The target is a bacterial DUF5615 family PIN-like protein, or possibly one domain of it. Its site is a mostly helical patch of mixed nonpolar, polar and charged residues, and the binder is a nanobody.

Target sequence: MNILLDMNISPEWVLWFRQAGFNCRHWSDVGMPSAKDADILSWALSNQYVVVTHDLDFGAILAATAAHAPSVIQIRMSRYLPEDAVAQRMNGYHHKYSDMLDKGALITIDETSHKVRMLPIHRQ

Starting nanobody: QVQLQESGGGLVQPGGSLRLSCAASGRISSNNVMSWFRQAPGKEREFVATATSILGRTFYADSVQGRFTVSRDNAKNTVYLQMNSLKPEDTAVYYCAIDTIDYGGRLKTYWGQGTQVTVSS

Backbone model:
């Protein structure tokens, strides 16, 4: 699984994802820091990356466009988890949801739980 | 500033073994990842193996799984690559790399100069 970190995630997280065995890049090493969310999603789709972000805007864009890809993982966690905890949980999600992530999914993660929705998703 | 020095390369017959070492010196964060890459003539540099500092995990390219073992000494910031059952296709310059965090919280990658490994009859 290839992971692309959005600008709202610290570049230090690249090391934590790499500690867990993922190929990981931060957007600051890929494109312009001023890039719009839609541009980041387009790049991730073209290069077969899963986007990881703290921001709800990616999910909103996926819903508004009825997009089938790329997969997005939204991290809603508070400051209580060690930085490596998300990376370790990501191995579990890759194992359990690999087919869904290949086809397009939105995963929302909080401290104790997660929600998985297959793309496309719809506005309510 | 971080400096990496590889050693242990050489000429070996197919089926033979070599052990590479790479010592990192300078300012190195406790959270770091040390890796081995290789580049054969006319090919892209490719990943070989990784050893992580905090979680103590190792990862291997499929082409070397079961033949190569990466290990590290965290106190010395030194990574080792034990290469067994060597094949002619393992012939390459082997590079050490370290990913570390500087004082500003920025990810930095440093590379060694490389050591030649040649596997031929």
């Amino acid at each position: 699984m290839n992971i692309l970190l959005d600008m709202n995630i610290s570049p230090e997280w690249v090391l934590w994802f790499r500690q867990a065995g993922f190929n990981c890049r931060h957007w600051s090493d890929v494109g312009m820091p001023s890039a719009k969310d839609a541009d980041i999603l387009s790049w991730a789709l073209s290069n077969q990356y899963v986007v990881v972000t703290h921001d709800l805007d990616f999910g909103a864009i996926l819903a508004a466009t009825a997009a089938h890809a790329p997969s997005v993982i939204q991290i809603r966690m508070s400051r209580y988890l060690p930085e490596d905890a998300v990376a370790q949980r990501m191995n579990g999600y890759h194992h359990k949801y690999s087919d869904m992530l290949d086809k397009g999914a939105l995963i929302t993660i909080d401290e104790t739980s997660h929600k998985v929705r297959m793309l496309p998703i719809h506005r309510q | 500033q971080v400096q990496l020095q590889e050693s242990g390369g050489g000429l070996v017959q197919p089926g033979g073994s070599l052990r590479l070492s790479c010592a990192a010196s300078g300012r190195i964060s406790s959270n770091n990842v040390m890796s081995w890459f290789r580049q054969a003539p006319g090919k892209e540099r490719e990943f070989v193996a990784t050893a992580t500092s905090i979680l103590g995990r190792t990862f291997y390219a499929d082409s070397v799984q079961g033949r190569f073992t990466v290990s590290r000494d965290n106190a010395k910031n030194t990574v080792y690559l034990q290469m067994n059952s060597l094949k002619p296709e393992d012939t390459a310059v082997y590079y050490c790399a370290i990913d570390t965090i500087d004082y500003g919280g920025r990810l930095k990658t440093y590379w060694g100069q490389g050591t030649q490994v040649t596997v031929s009859s």

Every structure and every effect on binding described here comes from computation, not from experiment. Residues are numbered sequentially along each chain, not by an antibody scheme. All mutations are in the nanobody, whose binding loops are CDR1, CDR2 and CDR3.

## Design 1

Problem: Leu55 in CDR2 rests on target Gln19, with a backbone hydrogen bond, and Ile101 in CDR3 lies against target Glu12 and Leu15. Which way does predicted affinity move with Leu55Tyr and Ile101Met?

Solution: Upward, and this becomes the current lead. Tyr55 keeps the old contacts, adds target Trp16, Ala20 and Asp84, and hydrogen-bonds to the Asp84 backbone. Binder Asn31 also gains packing against target Gln19. Met101 keeps the same partners, so the ring's longer reach is the likelier cause, though neither mutation is tested alone.

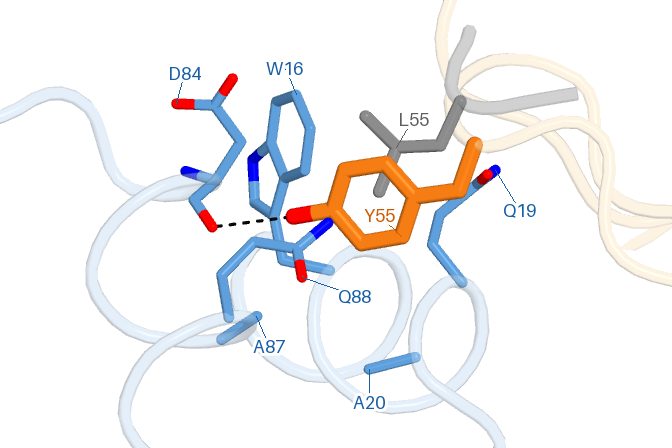
Leu55Tyr near target Trp16, Gln19, Ala20 and Asp84, with the old side chain gray, the new one orange and target residues blue. In every panel, a dashed line is a polar contact in that particular model; the text counts only contacts that most of the models share.

## Design 2

Problem: In CDR2, Ile54 and Tyr55 both cover target Trp16 and Gln19. Would a design with Ile54Val and Tyr55Val be expected to bind less well than the current lead?

Solution: Yes, far less well, and no reliable binding arrangement emerges. Two short valines probably cannot cover the same surface.

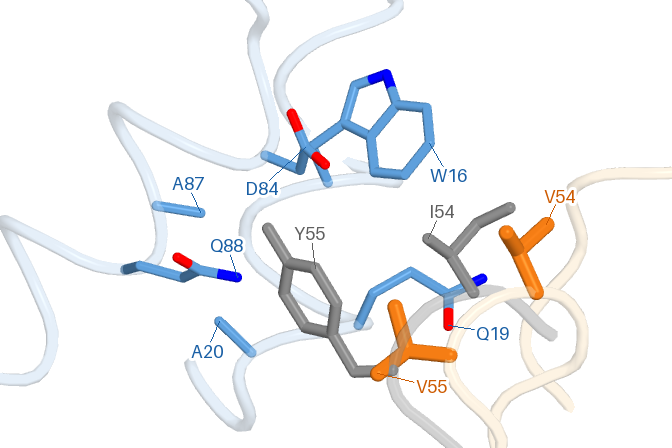
Ile54Val and Tyr55Val near target Trp16, Gln19, Ala20 and Asp84.

## Design 3

Problem: Arg57 in CDR2 hydrogen-bonds to the backbone of target Ala20. Is Arg57Trp predicted to be favourable for binding?

Solution: No, it is strongly unfavourable, and the nanobody cannot be placed with confidence. A bulky, rigid ring may be ill suited to making a polar contact with the target backbone here.

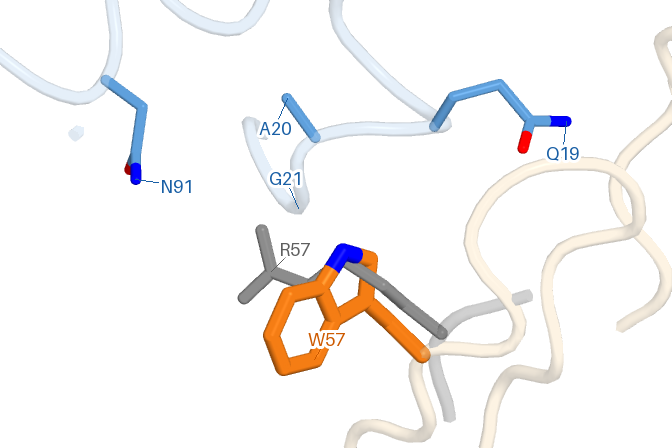
Arg57Trp beside target Gln19, Ala20 and Gly21.

## Design 4

Problem: Asn31 in CDR1 touches target Leu15 and Trp16 and hydrogen-bonds to Gln19, while binder Tyr55 reaches target Asp84. Where do Asn31Tyr and Tyr55Leu take the computed affinity?

Solution: Sharply downward, leaving the pose uncertain. Returning to leucine presumably gives up the ring's contacts, and tyrosine may fit poorly at 31, but the effects cannot be separated.

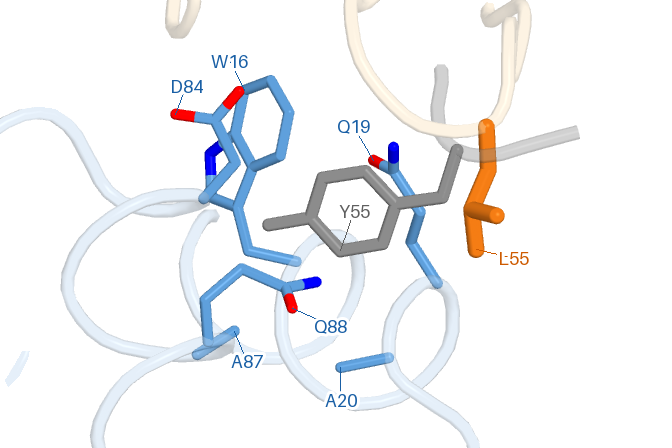
Tyr55Leu near target Trp16, Gln19, Ala20 and Asp84.

## Design 5

Problem: Phe59 in CDR2 lies on target Gly21, and Asp99 in CDR3 forms a salt bridge with target Arg18. Would Phe59Gly with Asp99Asn weaken modelled binding?

Solution: Yes, greatly, and no dependable complex is found. Glycine removes the ring and asparagine removes the charge, so either loss could be responsible.

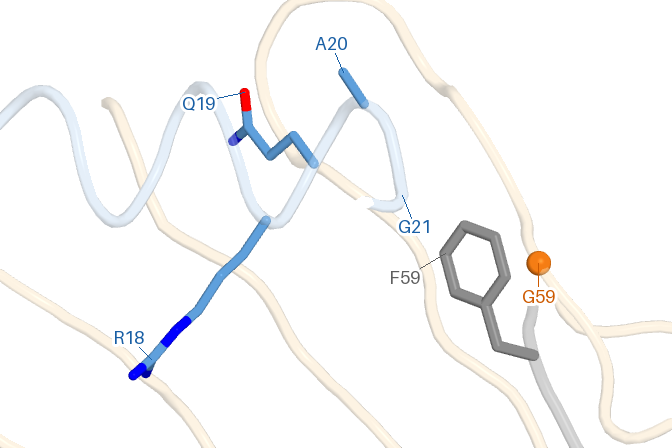
Phe59Gly beside target Arg18 through Gly21.

## Design 6

Problem: Binder Asn31 sits against target Leu15, Trp16 and Gln19, hydrogen-bonding to the last. Does Asn31Asp count as a favourable mutation in the prediction?

Solution: No, it is very unfavourable, with no clear docking position. The shape hardly changes, so the likely cost is a negative charge against nonpolar neighbours, or the loss of the amide's hydrogen-bond donor.

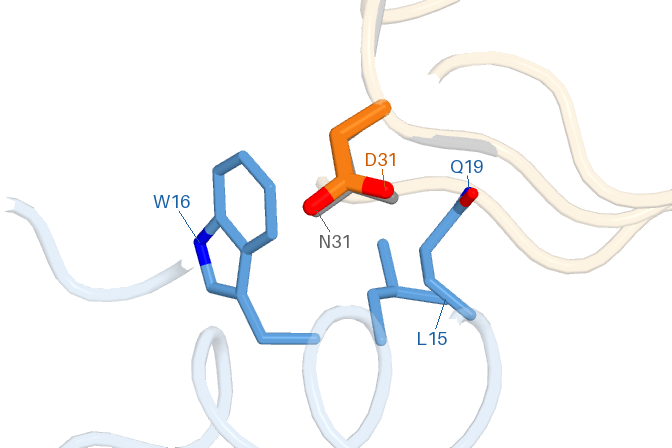
Asn31Asp laid onto the current lead's pose, near target Leu15, Trp16 and Gln19.

## Design 7

Problem: Binder Asn31 and Ile54 both contact target Trp16 and Gln19. In which direction do Asn31Phe and Ile54Glu shift predicted affinity?

Solution: Far downward, and the binding geometry is unresolved. Glutamate plausibly spoils nonpolar packing against target Trp16, although the phenylalanine's share is unknown.

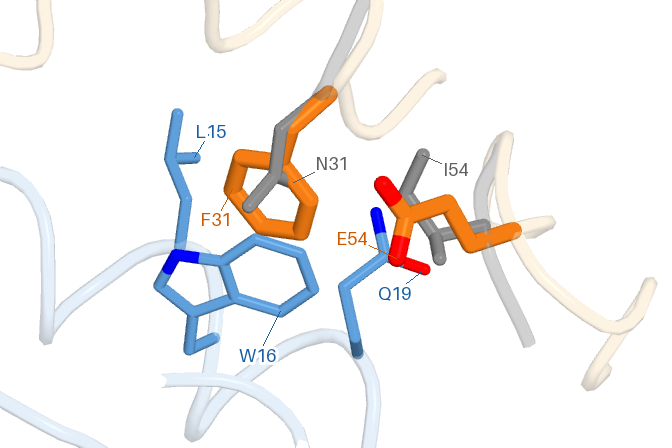
Asn31Phe and Ile54Glu overlaid on the current lead's pose, with target Leu15, Trp16 and Gln19.

## Design 8

Problem: Ser35 in CDR1 has no consistent contact with the target. Would Ser35Asp be expected to bind less well than the current lead?

Solution: No, it is predicted to bind better and is carried forward. Asp35 forms a salt bridge with target Arg18, which already pairs with binder Asp99. This apparently outweighs the loss of Tyr55's contacts with target Asp84 and of Asn31's packing against target Gln19.

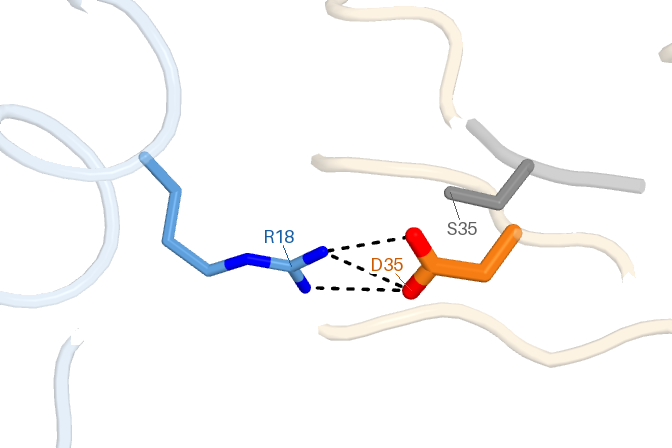
Ser35Asp beside target Arg18.

## Design 9

Problem: Binder Ile54 leans on target Trp16 and Gln19, while Thr100 in CDR3 only grazes target Leu15. Are Ile54Leu and Thr100Ile favourable for computed binding?

Solution: No, the pair is markedly unfavourable. Both positions keep their interactions, including the backbone hydrogen bond from 54 to target Gln19, so the contacts do not explain the drop.

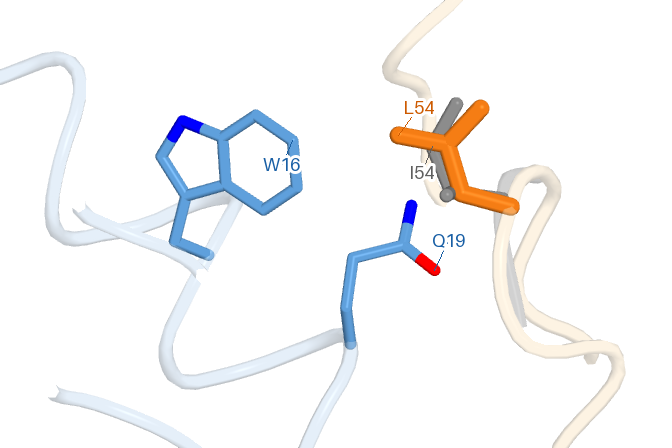
Ile54Leu next to target Trp16 and Gln19.

## Design 10

Problem: Binder Asp35 pairs with target Arg18. Binder Tyr55 covers target Trp16, Gln19 and Ala20 and now hydrogen-bonds to Gln88. How does modelled affinity respond to Asp35Ser and Tyr55Gly?

Solution: It falls steeply, and no trustworthy pose remains. Serine undoes a helpful mutation, while glycine probably adds to the damage by removing the ring and loosening the loop.

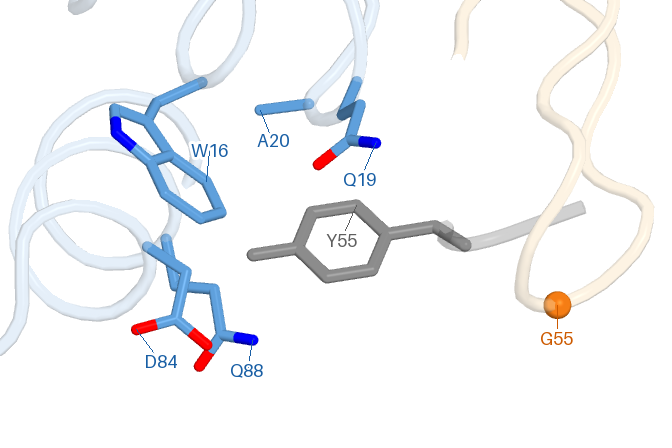
Tyr55Gly near target Trp16, Gln19, Ala20 and Gln88.

## Design 11

Problem: Binder Thr100 makes only glancing contact with target Leu15. Would Thr100Met leave predicted binding weaker than in the current lead?

Solution: Yes, much weaker, with the nanobody's placement in doubt. So slight a contact does not account for this; threonine may instead help to shape CDR3.

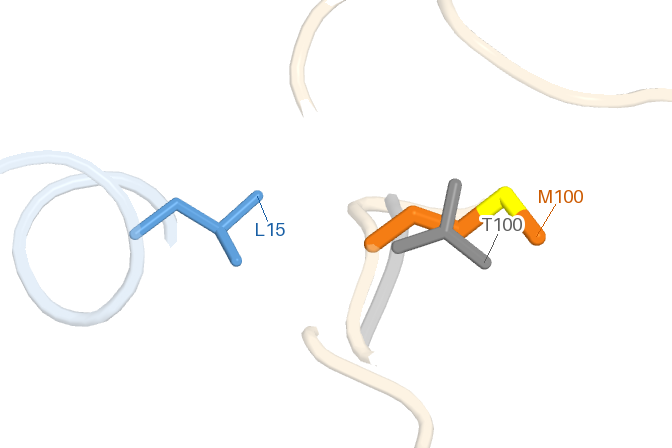
Thr100Met laid onto the current lead's pose, beside target Leu15.

## Design 12

Problem: Binder Asn31 now touches target Leu15 and hydrogen-bonds to Gln19, and binder Thr100 brushes the same leucine. Is Asn31Asp with Thr100Ser expected to help binding?

Solution: No, predicted binding suffers badly, and no convincing complex forms. Asn31Asp is harmful alone in design 6 and may suffice here, so little can be said about serine.

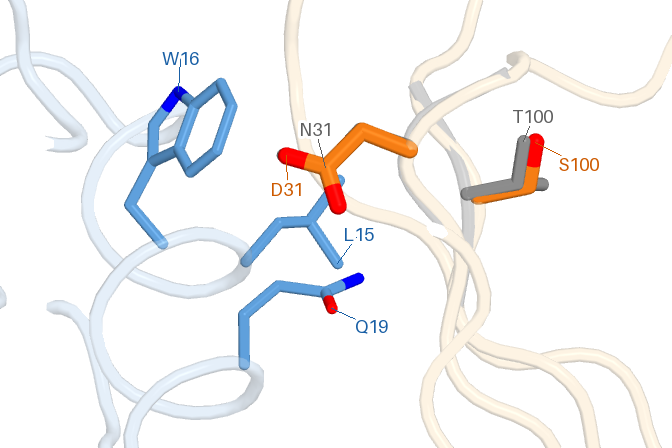
Asn31Asp and Thr100Ser overlaid on the current lead's pose, with target Leu15, Trp16 and Gln19.

## Design 13

Problem: Binder Ile54 presses against target Trp16 and Gln19, and its backbone hydrogen-bonds to Gln19. Which way does Ile54Val alone move computed affinity?

Solution: A long way down, without a reliable pose. Valine is just one carbon smaller, which suggests that the fit needs isoleucine's full reach. This mutation could also explain much of the loss in design 2.

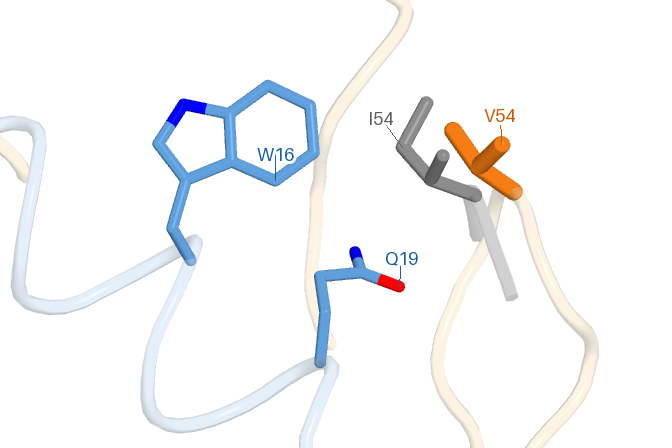
Ile54Val laid onto the current lead's pose, next to target Trp16 and Gln19.

## Design 14

Problem: Binder Asn31 contacts target Leu15 and Gln19, while binder Arg57 touches target Ala20 and hydrogen-bonds to its backbone. Would Asn31Leu with Arg57Asn be predicted to bind less well?

Solution: No, modelled binding improves, and this becomes the current lead. Leu31 nestles against target Glu12, Leu15, Trp16 and Gln19, and binder Asn57 hydrogen-bonds to the Gln19 backbone. Binder Thr52 and Ser53 each lose a hydrogen bond to that glutamine. Broader nonpolar packing at 31 and a compact polar group at 57 may both help, but neither is tested alone.

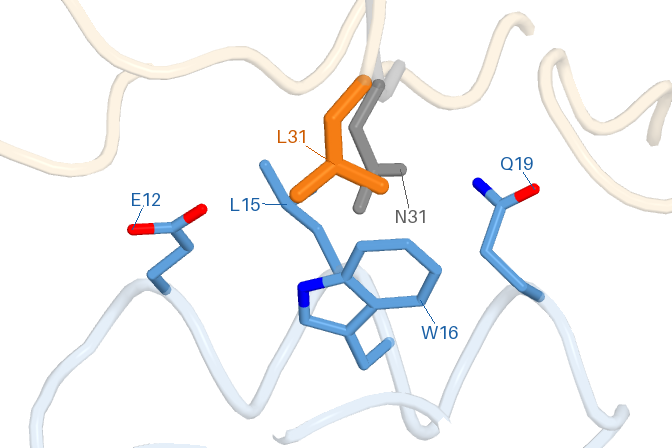
Asn31Leu among target Glu12, Leu15, Trp16 and Gln19.

## Design 15

Problem: Binder Leu31 meets target Glu12, Leu15, Trp16 and Gln19, and binder Asp99 pairs with target Arg18. Are Leu31Phe and Asp99Val favourable for predicted binding?

Solution: No, they are unfavourable. Phe31 keeps leucine's partners, while Val99 trades the salt bridge for contact with target Leu15. Binder Ile54 loses target Trp16, and binder Tyr55 loses target Ala20 and its backbone hydrogen bond to Gln19. New hydrogen bonds from binder Thr50 and Thr52, to target Arg18 and Gln19 respectively, apparently do not compensate.

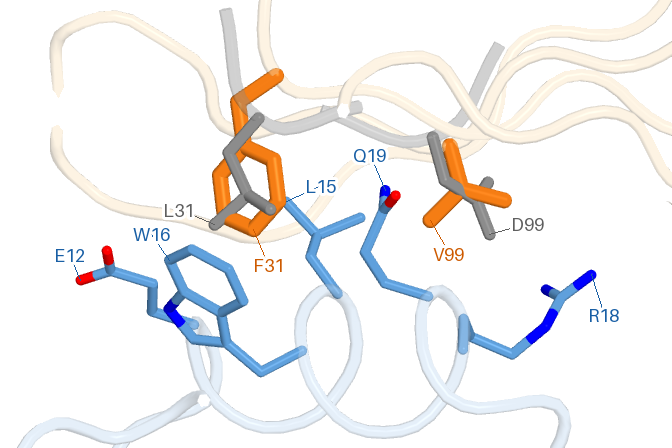
Leu31Phe and Asp99Val with target Glu12, Leu15, Trp16, Arg18 and Gln19.

## What the target wants

The best overall is design 14, which carries Asn31Leu, Ser35Asp, Leu55Tyr, Arg57Asn and Ile101Met. It is predicted to bind far better than the starting nanobody, with moderate confidence in the modelled interface.

Final nanobody: QVQLQESGGGLVQPGGSLRLSCAASGRISSLNVMDWFRQAPGKEREFVATATSIYGNTFYADSVQGRFTVSRDNAKNTVYLQMNSLKPEDTAVYYCAIDTMDYGGRLKTYWGQGTQVTVSS

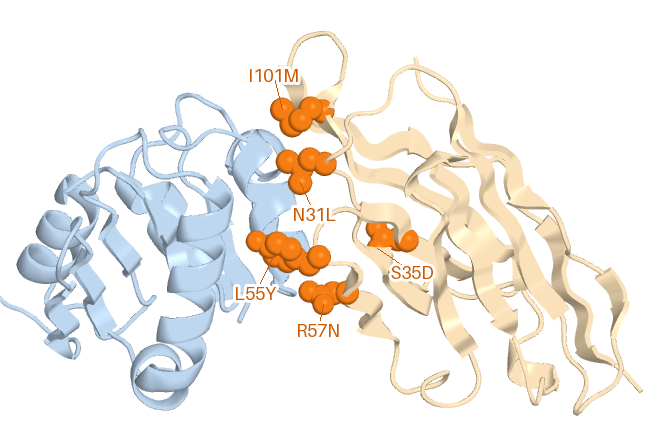
The final complex, with the target pale blue, the binder pale orange and side chains that differ from the start as orange spheres.

The predictions favour close packing over target Leu15, Trp16 and Gln19, supplied by leucine at binder position 31, isoleucine at 54 and tyrosine at 55. The backbones of binder residues 32, 53, 54 and 55 add hydrogen bonds to target Gln19. Acidic side chains suit target Arg18, with direct evidence for binder Asp35 and support for Asp99 only from paired mutations.

Around this core, the favoured design has a polar residue at 57 to reach the target backbone, Phe59 over target Gly21, and nonpolar Met101 and Leu107 against target Leu15.

The clearest things to avoid, each predicted to be harmful alone, are aspartate at 31, valine at 54, tryptophan at 57 and methionine at 100. Paired mutations also argue, less firmly, against shrinking 55 or 59, putting a charge at 54 or removing the charge at 99. Every design that alters Ile54 or Thr100 is computed to bind far worse, so the predictions favour keeping both.